# Mutational analysis of a minibinder against a sigma-70 region 2 domain

A phenylalanine projects from a helix in the middle of an arginine-rich surface on the target, an RNA polymerase sigma-70 region 2 domain-containing protein from *Micromonospora*. A 66-residue minibinder was modelled against this site. All structures and effects described here are unverified computational predictions, not measurements.

Target sequence: MPVSPVYVVPGPESANDLVKRVADRDRAAFGRLYRRLVRVVFIQVCEIVGRPSVAVAVTRAVFVEVWQLAPRCAVGQVDGLAWVAAIADRRAAERLREIDGPPRPSAPDTTSSSVAN

Starting binder: LSSRYYKFKSKEDKRRHINNAFVSLVLEAAEFDEEGRRKAERLRALIEEYKRQGREPTIEEVERVL

Computed backbone of the complex, before any changes:
Amino acid sequence: MPVSPVYVVPGPESANDLVKRVADRDRAAFGRLYRRLVRVVFIQVCEIVGRPSVAVAVTRAVFVEVWQLAPRCAVGQVDGLAWVAAIADRRAAERLREIDGPPRPSAPDTTSSSVAN
Amino acid sequence: LSSRYYKFKSKEDKRRHINNAFVSLVLEAAEFDEEGRRKAERLRALIEEYKRQGREPTIEEVERVL
């Protein structure tokens, strides 16, 4: 006989479960997924691109892509956490190449002077 | 020399910029659902309290609200 009759609910929904519900356009599941992963994604992106303001923009783009592509993802074959991390890695690497690449003609004639240091 | 790279003035400056950027991401989540709105309200209250203490919350303190 169990010591307690109270049902023990399994731990928080897995990232896989949340991604599946996001694929069904569940906004609350997207909110929970975002809150669960936003720190990990942001820190990963920061370590790649170096600038926190750039990392914010990349992090936003990661979650927009998660929302848009969840219905098309083969989530059942892929770990949902690994899937989001791969999007983060790809987008951060793309942005880093833009930052570290040769100077672009579209850059202002001078470096930005808006930073007061 | 290239001026494209942002340089932090100190480790504390870097930490502050990272914390502020992270706070903005958490506050932006307020509009996803009702739970996010409540958590953003709590985060704003936390920031106000720490401001009165003369400091900013750490990433860990912000994450605790999530």

In the starting model, binder helix 1 placed I18, A21, F22 and L25 around that phenylalanine, target F42, while binder A29 and F32 lay against target Y34. Binder E28 formed a salt bridge with target R60, binder D33 and E35 with target R35, and binder E63 with target R39.

In each round, a script mutated the working design, meaning the best binder so far, and the variant was compared with it. Mutations were carried forward only where stated.

## Round 1

Once Y5S/I18E/L66K was made, the binder was predicted to grip the target more loosely than the working design. Binder I18 had touched target F42 and P52, whereas glutamate reached only P52. Lysine lost the contact of binder L66 with target R35, and loop position 5 had no steady partner either way. Charge replacing nonpolar packing plausibly explained the loss.

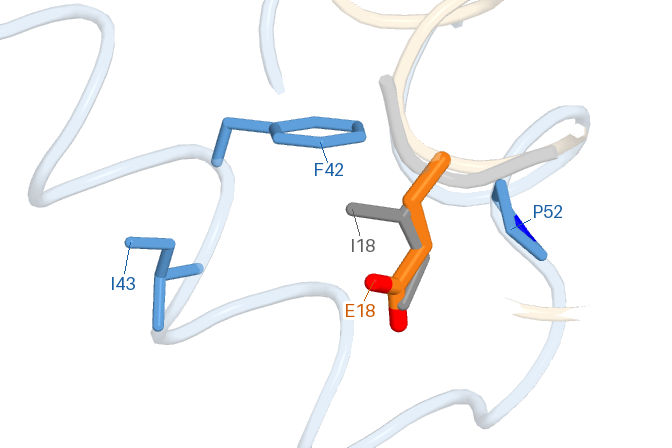
I18E with target F42, I43 and P52, showing the old side chain in gray, the new in orange and target residues in blue. Throughout, dashed lines are the polar contacts of just the one model drawn; the text follows the consensus of the predictions, so the two can differ.

## Round 2

Taken together, Y6D/A21R/E35Y appeared to strongly disfavor binding in the model. Binder Y6 had rested against target R51, binder A21 against target F42 and P52, and binder E35 had paired with target R35. The variant could not be placed reliably. Adding arginine and removing a salt bridge may both have suited this basic surface poorly.

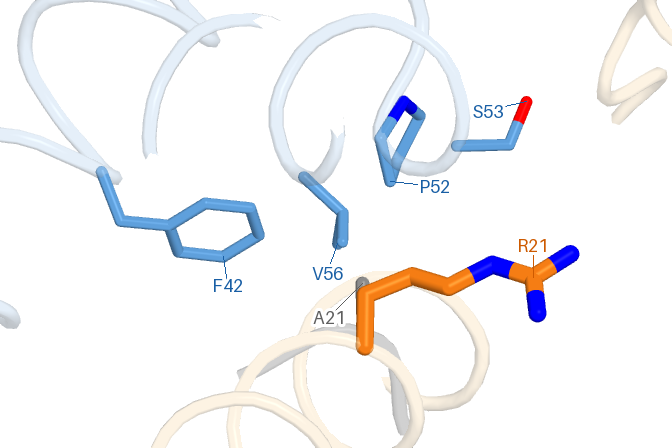
A21R with target F42, P52, S53 and V56.

## Round 3

Predicted affinity following F22Y, with the working design as reference, decreased. Both rings lay against target V38, R39 and F42, so the contacts did not explain the difference. Possibly the added hydroxyl was costly to shield from water at this helix 1 position.

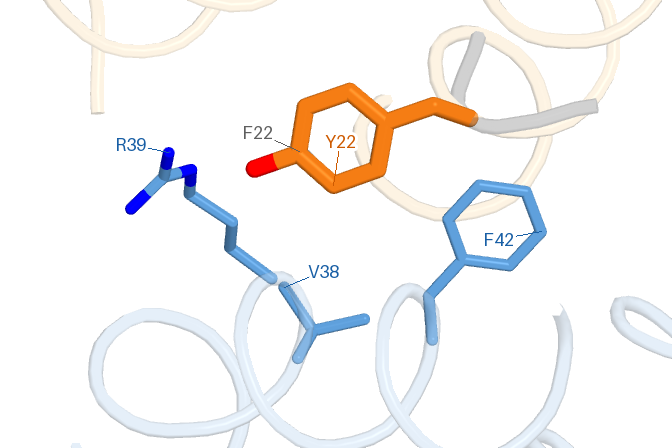
F22Y with target V38, R39 and F42.

## Round 4

Introduced into this binder, A21V/L25H/E35L was a large setback for predicted binding. No dependable binding mode emerged. Binder L25 had nestled among target V38, F42, V56 and T59, a largely nonpolar patch likely to disfavor histidine. Extra bulk at binder position 21 and removal of a salt bridge to target R35 could also have contributed.

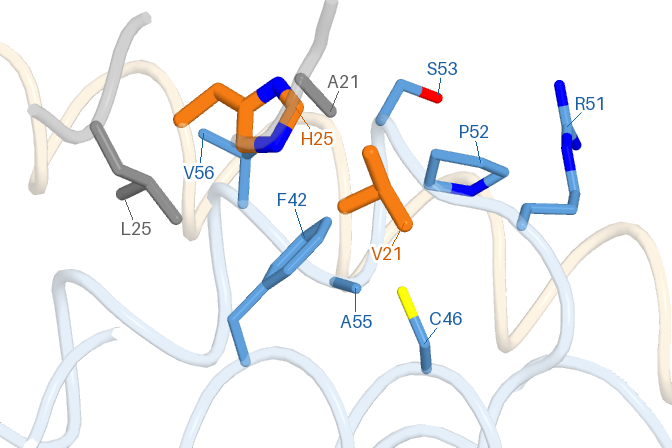
L25H and A21V, laid onto the earlier design's pose, with target residues including F42, P52 and V56.

## Round 5

The S3E/Y5E/F22Y change hurt modelled binding. Neither loop glutamate found a steady partner, the tyrosine kept the phenylalanine's neighbors, and binder L66 lost contact with target R35. The result agreed with round 3, with no rescue from the added negative charge.

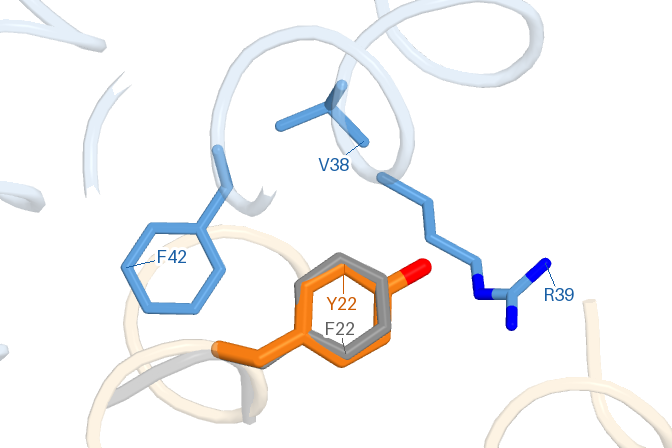
F22Y beside target V38, R39 and F42.

## Round 6

With L25V/E31F/D33L in place, the binder was predicted to fall far short of the working design. Its placement became uncertain. Valine has less reach than binder L25, and leucine cannot reproduce the salt bridge from binder D33 to target R35. Binder E31 had bonded to target R27 through its backbone, leaving the role of that side chain unclear.

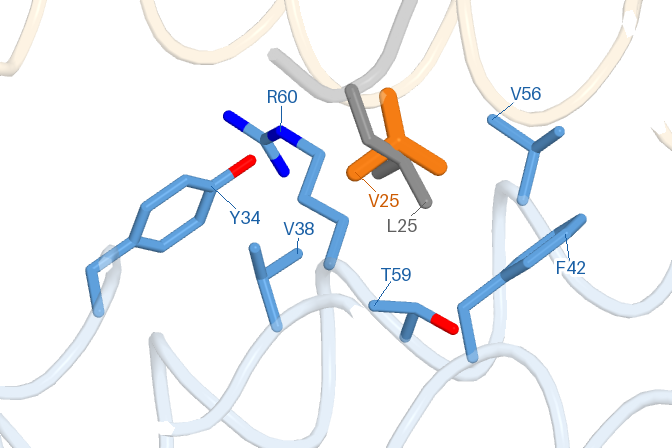
L25V with target Y34, V38, F42, V56, T59 and R60.

## Round 7

Once S3H/H17F/K39W was made, the binder was expected to hold the target far more loosely. Binder F17 met target P52 more fully than histidine had, tryptophan in helix 2 retained lysine's contact with target R35, and binder position 3 stayed unengaged. Elsewhere, binder F32 and L66 lost target G31 and R35, respectively, suggesting that the added bulk disturbed nearby packing.

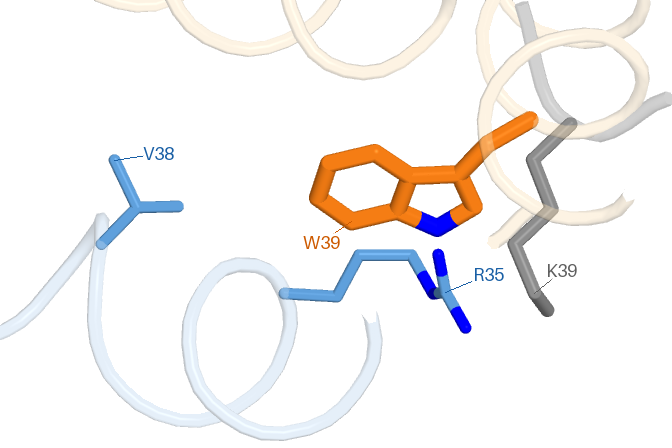
K39W with target R35 and V38.

## Round 8

Taken as a set, Y6W/F22R/I59K appeared highly unfavorable for computed binding. The model gave no trustworthy arrangement. Binder F22 and I59, the latter in helix 3, had both touched target R39, so positive charges there probably invited repulsion. The effect of tryptophan near target R51 could not be separated.

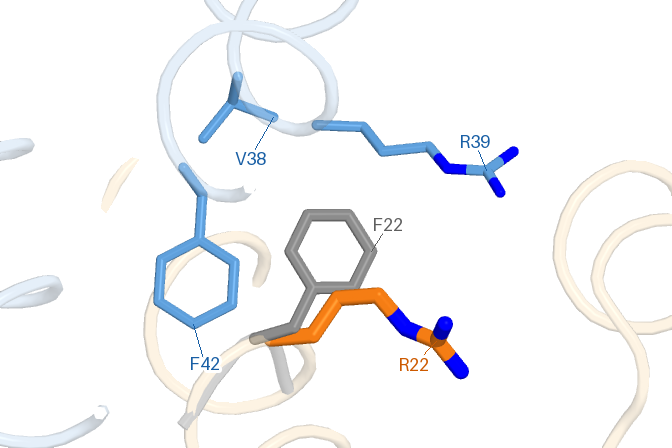
F22R, laid onto the earlier design's pose, with target V38, R39 and F42.

## Round 9

Modelled affinity following Y5F/F8Y/F32A fell sharply, and the binder could not be confidently positioned. Binder F32 had covered target F30, G31 and Y34, a surface too broad for alanine. That truncation was a plausible cause, although binder F8, beside target P52, and the unengaged Y5 changed too.

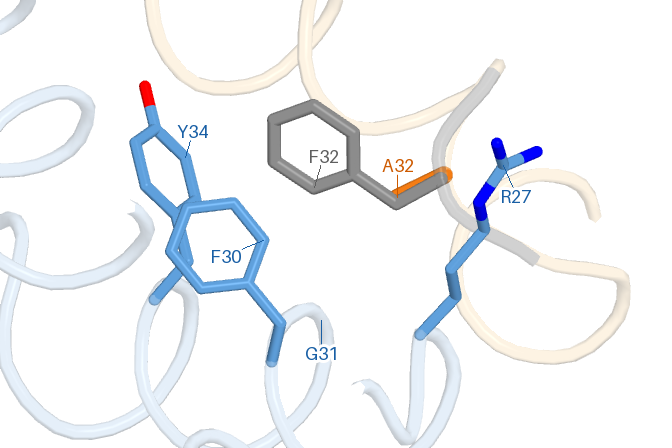
F32A with target R27, F30, G31 and Y34.

## Round 10

Introduced alone, A29G was an improvement for predicted binding and was carried forward. Alanine in helix 1 had pressed against target Y34, which glycine only grazed. Reduced contact does not itself explain a gain, but removing the methyl group may have eased crowding against the ring.

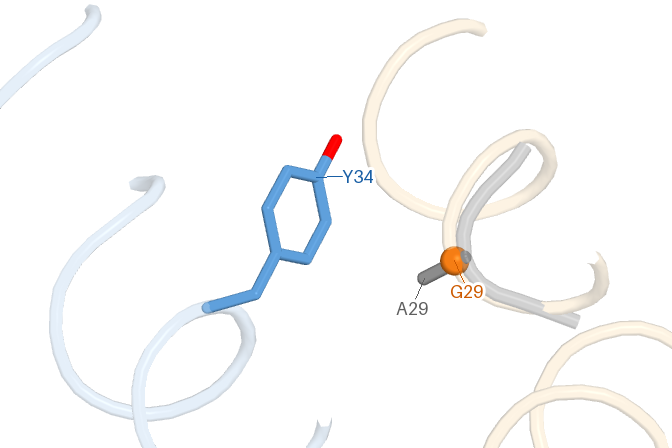
A29G with target Y34.

## Round 11

The H17F change hurt computed binding relative to the new working design. Histidine in helix 1 had only brushed target P52, whereas phenylalanine settled against it. Aromatic rings often pair well with proline, so the contacts left this decline unexplained.

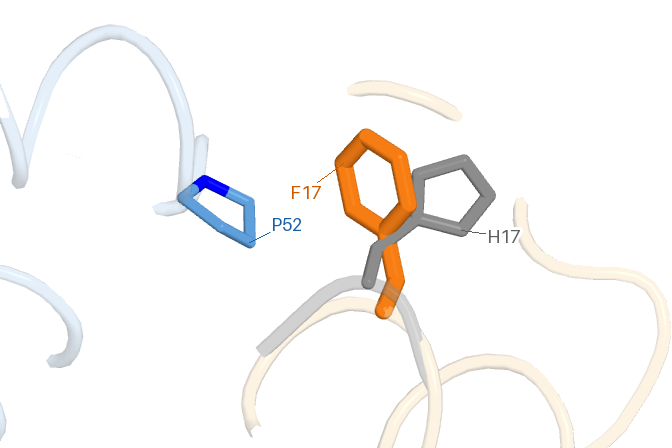
H17F with target P52.

## Round 12

With A21Y in place, the binder appeared in the model to underperform the working design. Tyrosine kept alanine's contacts with target F42 and P52 and extended to target S53 and V56. Despite touching more surface, the ring may have kept helix 1 from seating closely.

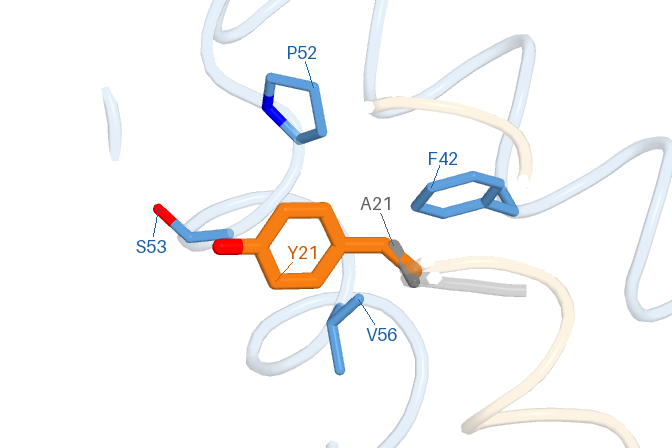
A21Y with target F42, P52, S53 and V56.

## Round 13

Once Y5F/E28F/E63L was made, the binder was predicted to grip more tightly, and it became the working design. Binder F28 gave up the salt bridge to target R60 but still lay against that residue and also reached target Y34. Binder L63, in helix 3, likewise kept contact with target R39 without the charge pairing, while binder F5 had no steady partner.

Elsewhere, binder F32 regained its starting backbone hydrogen bond to target R27, and binder L66 reached target V38. Binder I18, A21 and F22 lost target F42, P52 and V38, respectively. Nonpolar packing along the arginines may have outweighed the salt bridges, but no mutation was tested separately.

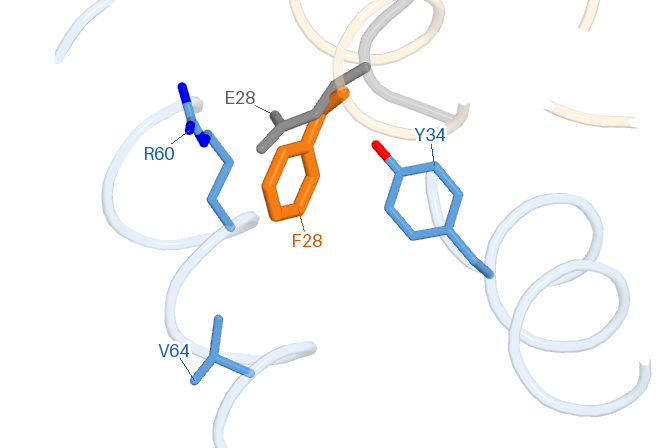
E28F with target Y34, R60 and V64.

## Round 14

Taken together, S2M/L25E/F28R appeared to strongly disfavor modelled binding. The binder shifted, and its E25 paired with target R27, away from the patch leucine had occupied. Binder R28 lost the ring's contacts with target Y34 and R60, and binder M2 had no stable partner. The cost of burying charge probably contributed to the movement.

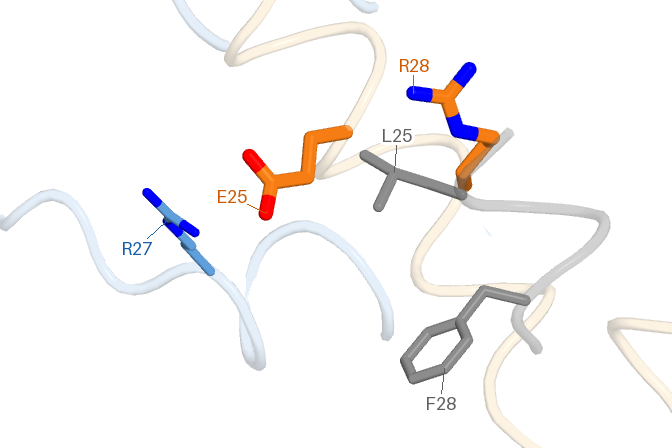
L25E and F28R with target R27, the old binder laid onto the new pose.

## Round 15

Predicted affinity following A21F, with the working design as reference, decreased. Alanine had sat against target F42, but the binder now adopted a different pose, with phenylalanine just skimming target Q68. As in round 12, the position seemed poorly suited to a ring.

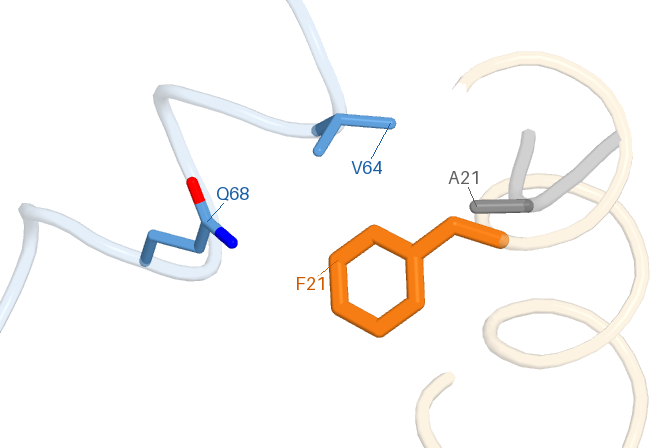
A21F with target V64 and Q68, the old binder laid onto the new pose.

## Round 16

Introduced into this binder, Y6W/S24M/F32Q was a major setback for computed binding. In a shifted pose, binder W6 lost target R51, binder Q32 lost target R27, F30 and Y34, and the glancing contact of binder position 24 moved from target V56 to V64. Replacing an aromatic anchor with a polar amide was one likely contributor.

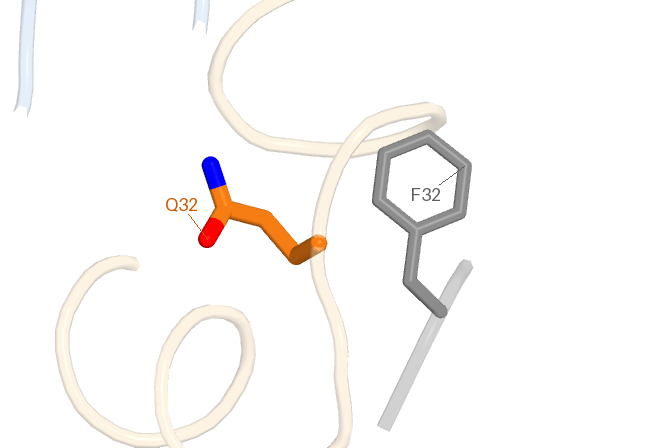
F32Q, the old binder laid onto the new pose, with no target residue near enough to draw.

## Round 17

The F32A change severely hurt predicted binding. Alanine preserved the backbone hydrogen bond to target R27 and contact with target F30, but no longer reached target Y34. Packing also rearranged around target P52 and V38. This isolated a mutation from round 9 and indicated that the ring itself mattered.

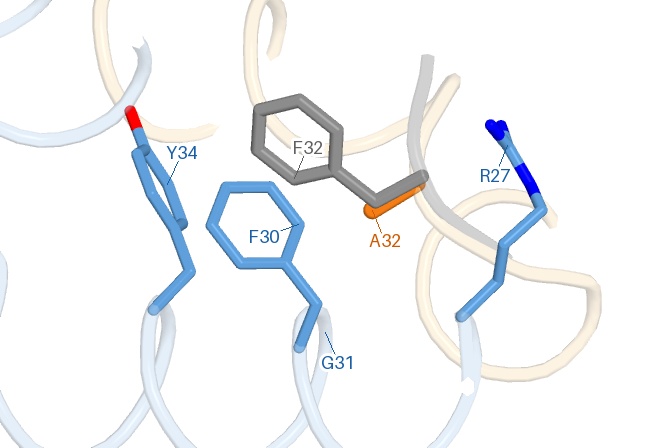
F32A beside target R27, F30, G31 and Y34.

## Round 18

With L25A in place, the binder was predicted to underperform the working design. The backbone hydrogen bond to target Y34 survived, but packing against target V38, F42, V56 and T59 disappeared. Binder I18, A21 and F22 recovered their earlier contacts, apparently without compensating for the vacated space.

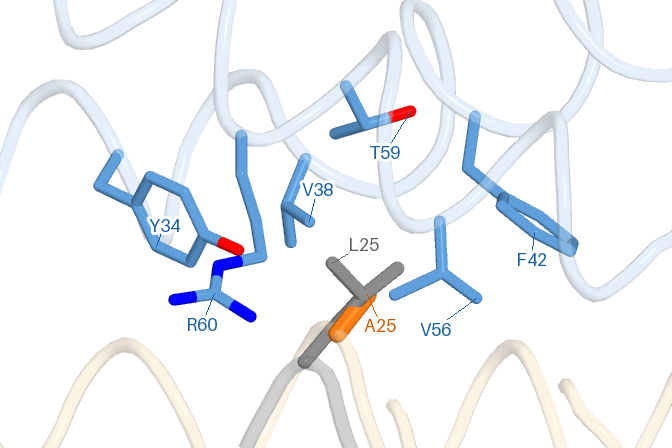
L25A with target Y34, V38, F42, V56, T59 and R60.

## Round 19

Once S3E/H17F/F32P was made, the binder was expected to grip far more loosely. In the working design, binder S3 had hydrogen-bonded to target V49 and D100, binder H17 had rested on target P52, and binder F32 had engaged target R27, F30 and Y34. The variant took another pose, retaining none of these contacts. Proline may have distorted the end of helix 1 besides removing the ring.

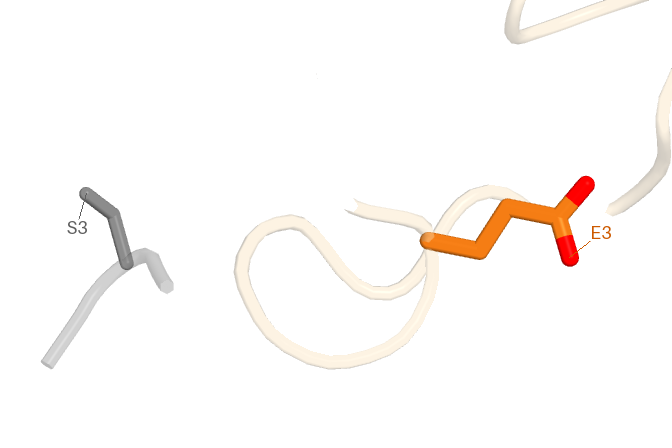
S3E, the old binder laid onto the new pose, with no target residue close enough to show.

## Final design

The best design came from round 13 and carried Y5F/E28F/A29G/E63L. Its interface was confidently modelled, and its predicted binding was far better than that of the starting binder.

Final sequence: LSSRFYKFKSKEDKRRHINNAFVSLVLFGAEFDEEGRRKAERLRALIEEYKRQGREPTIEEVLRVL

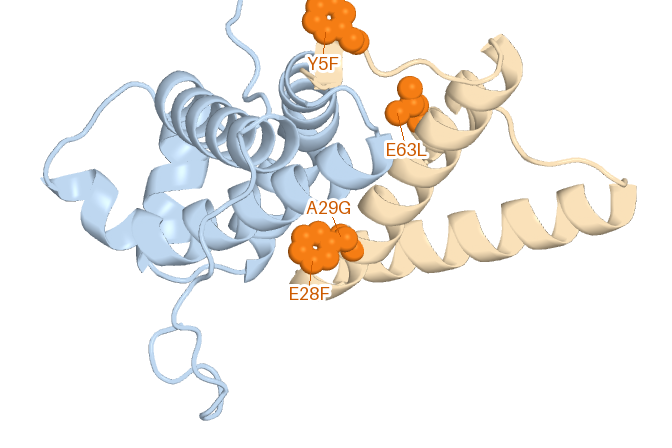
The final complex, with the target in pale blue, the binder in pale orange and side chains that differ from the start as orange spheres.

## What the target wants from a binder

The predictions favored a helix with a nonpolar face. Single mutations supported phenylalanine at binder position 32 against target F30 and Y34, leucine at binder position 25 among target V38, F42, V56 and T59, and phenylalanine over tyrosine at binder position 22. Between these anchors, small binder residues fared best: alanine at 21 and glycine at 29.

Binder F28 and L63, lying along target R60 and R39, were favored only as part of a combined change. Binder D33 and E35 kept their salt bridges to target R35, although their value was never isolated.

The predictions argued against shortening the anchors, placing aromatic rings at binder position 21, or putting phenylalanine at 17. Combinations that brought charged or polar side chains to binder positions 18, 22, 25 or 32 also fared poorly. Overall, the models appeared to reward a close, uncrowded fit around target Y34 and F42 more than additional contact alone.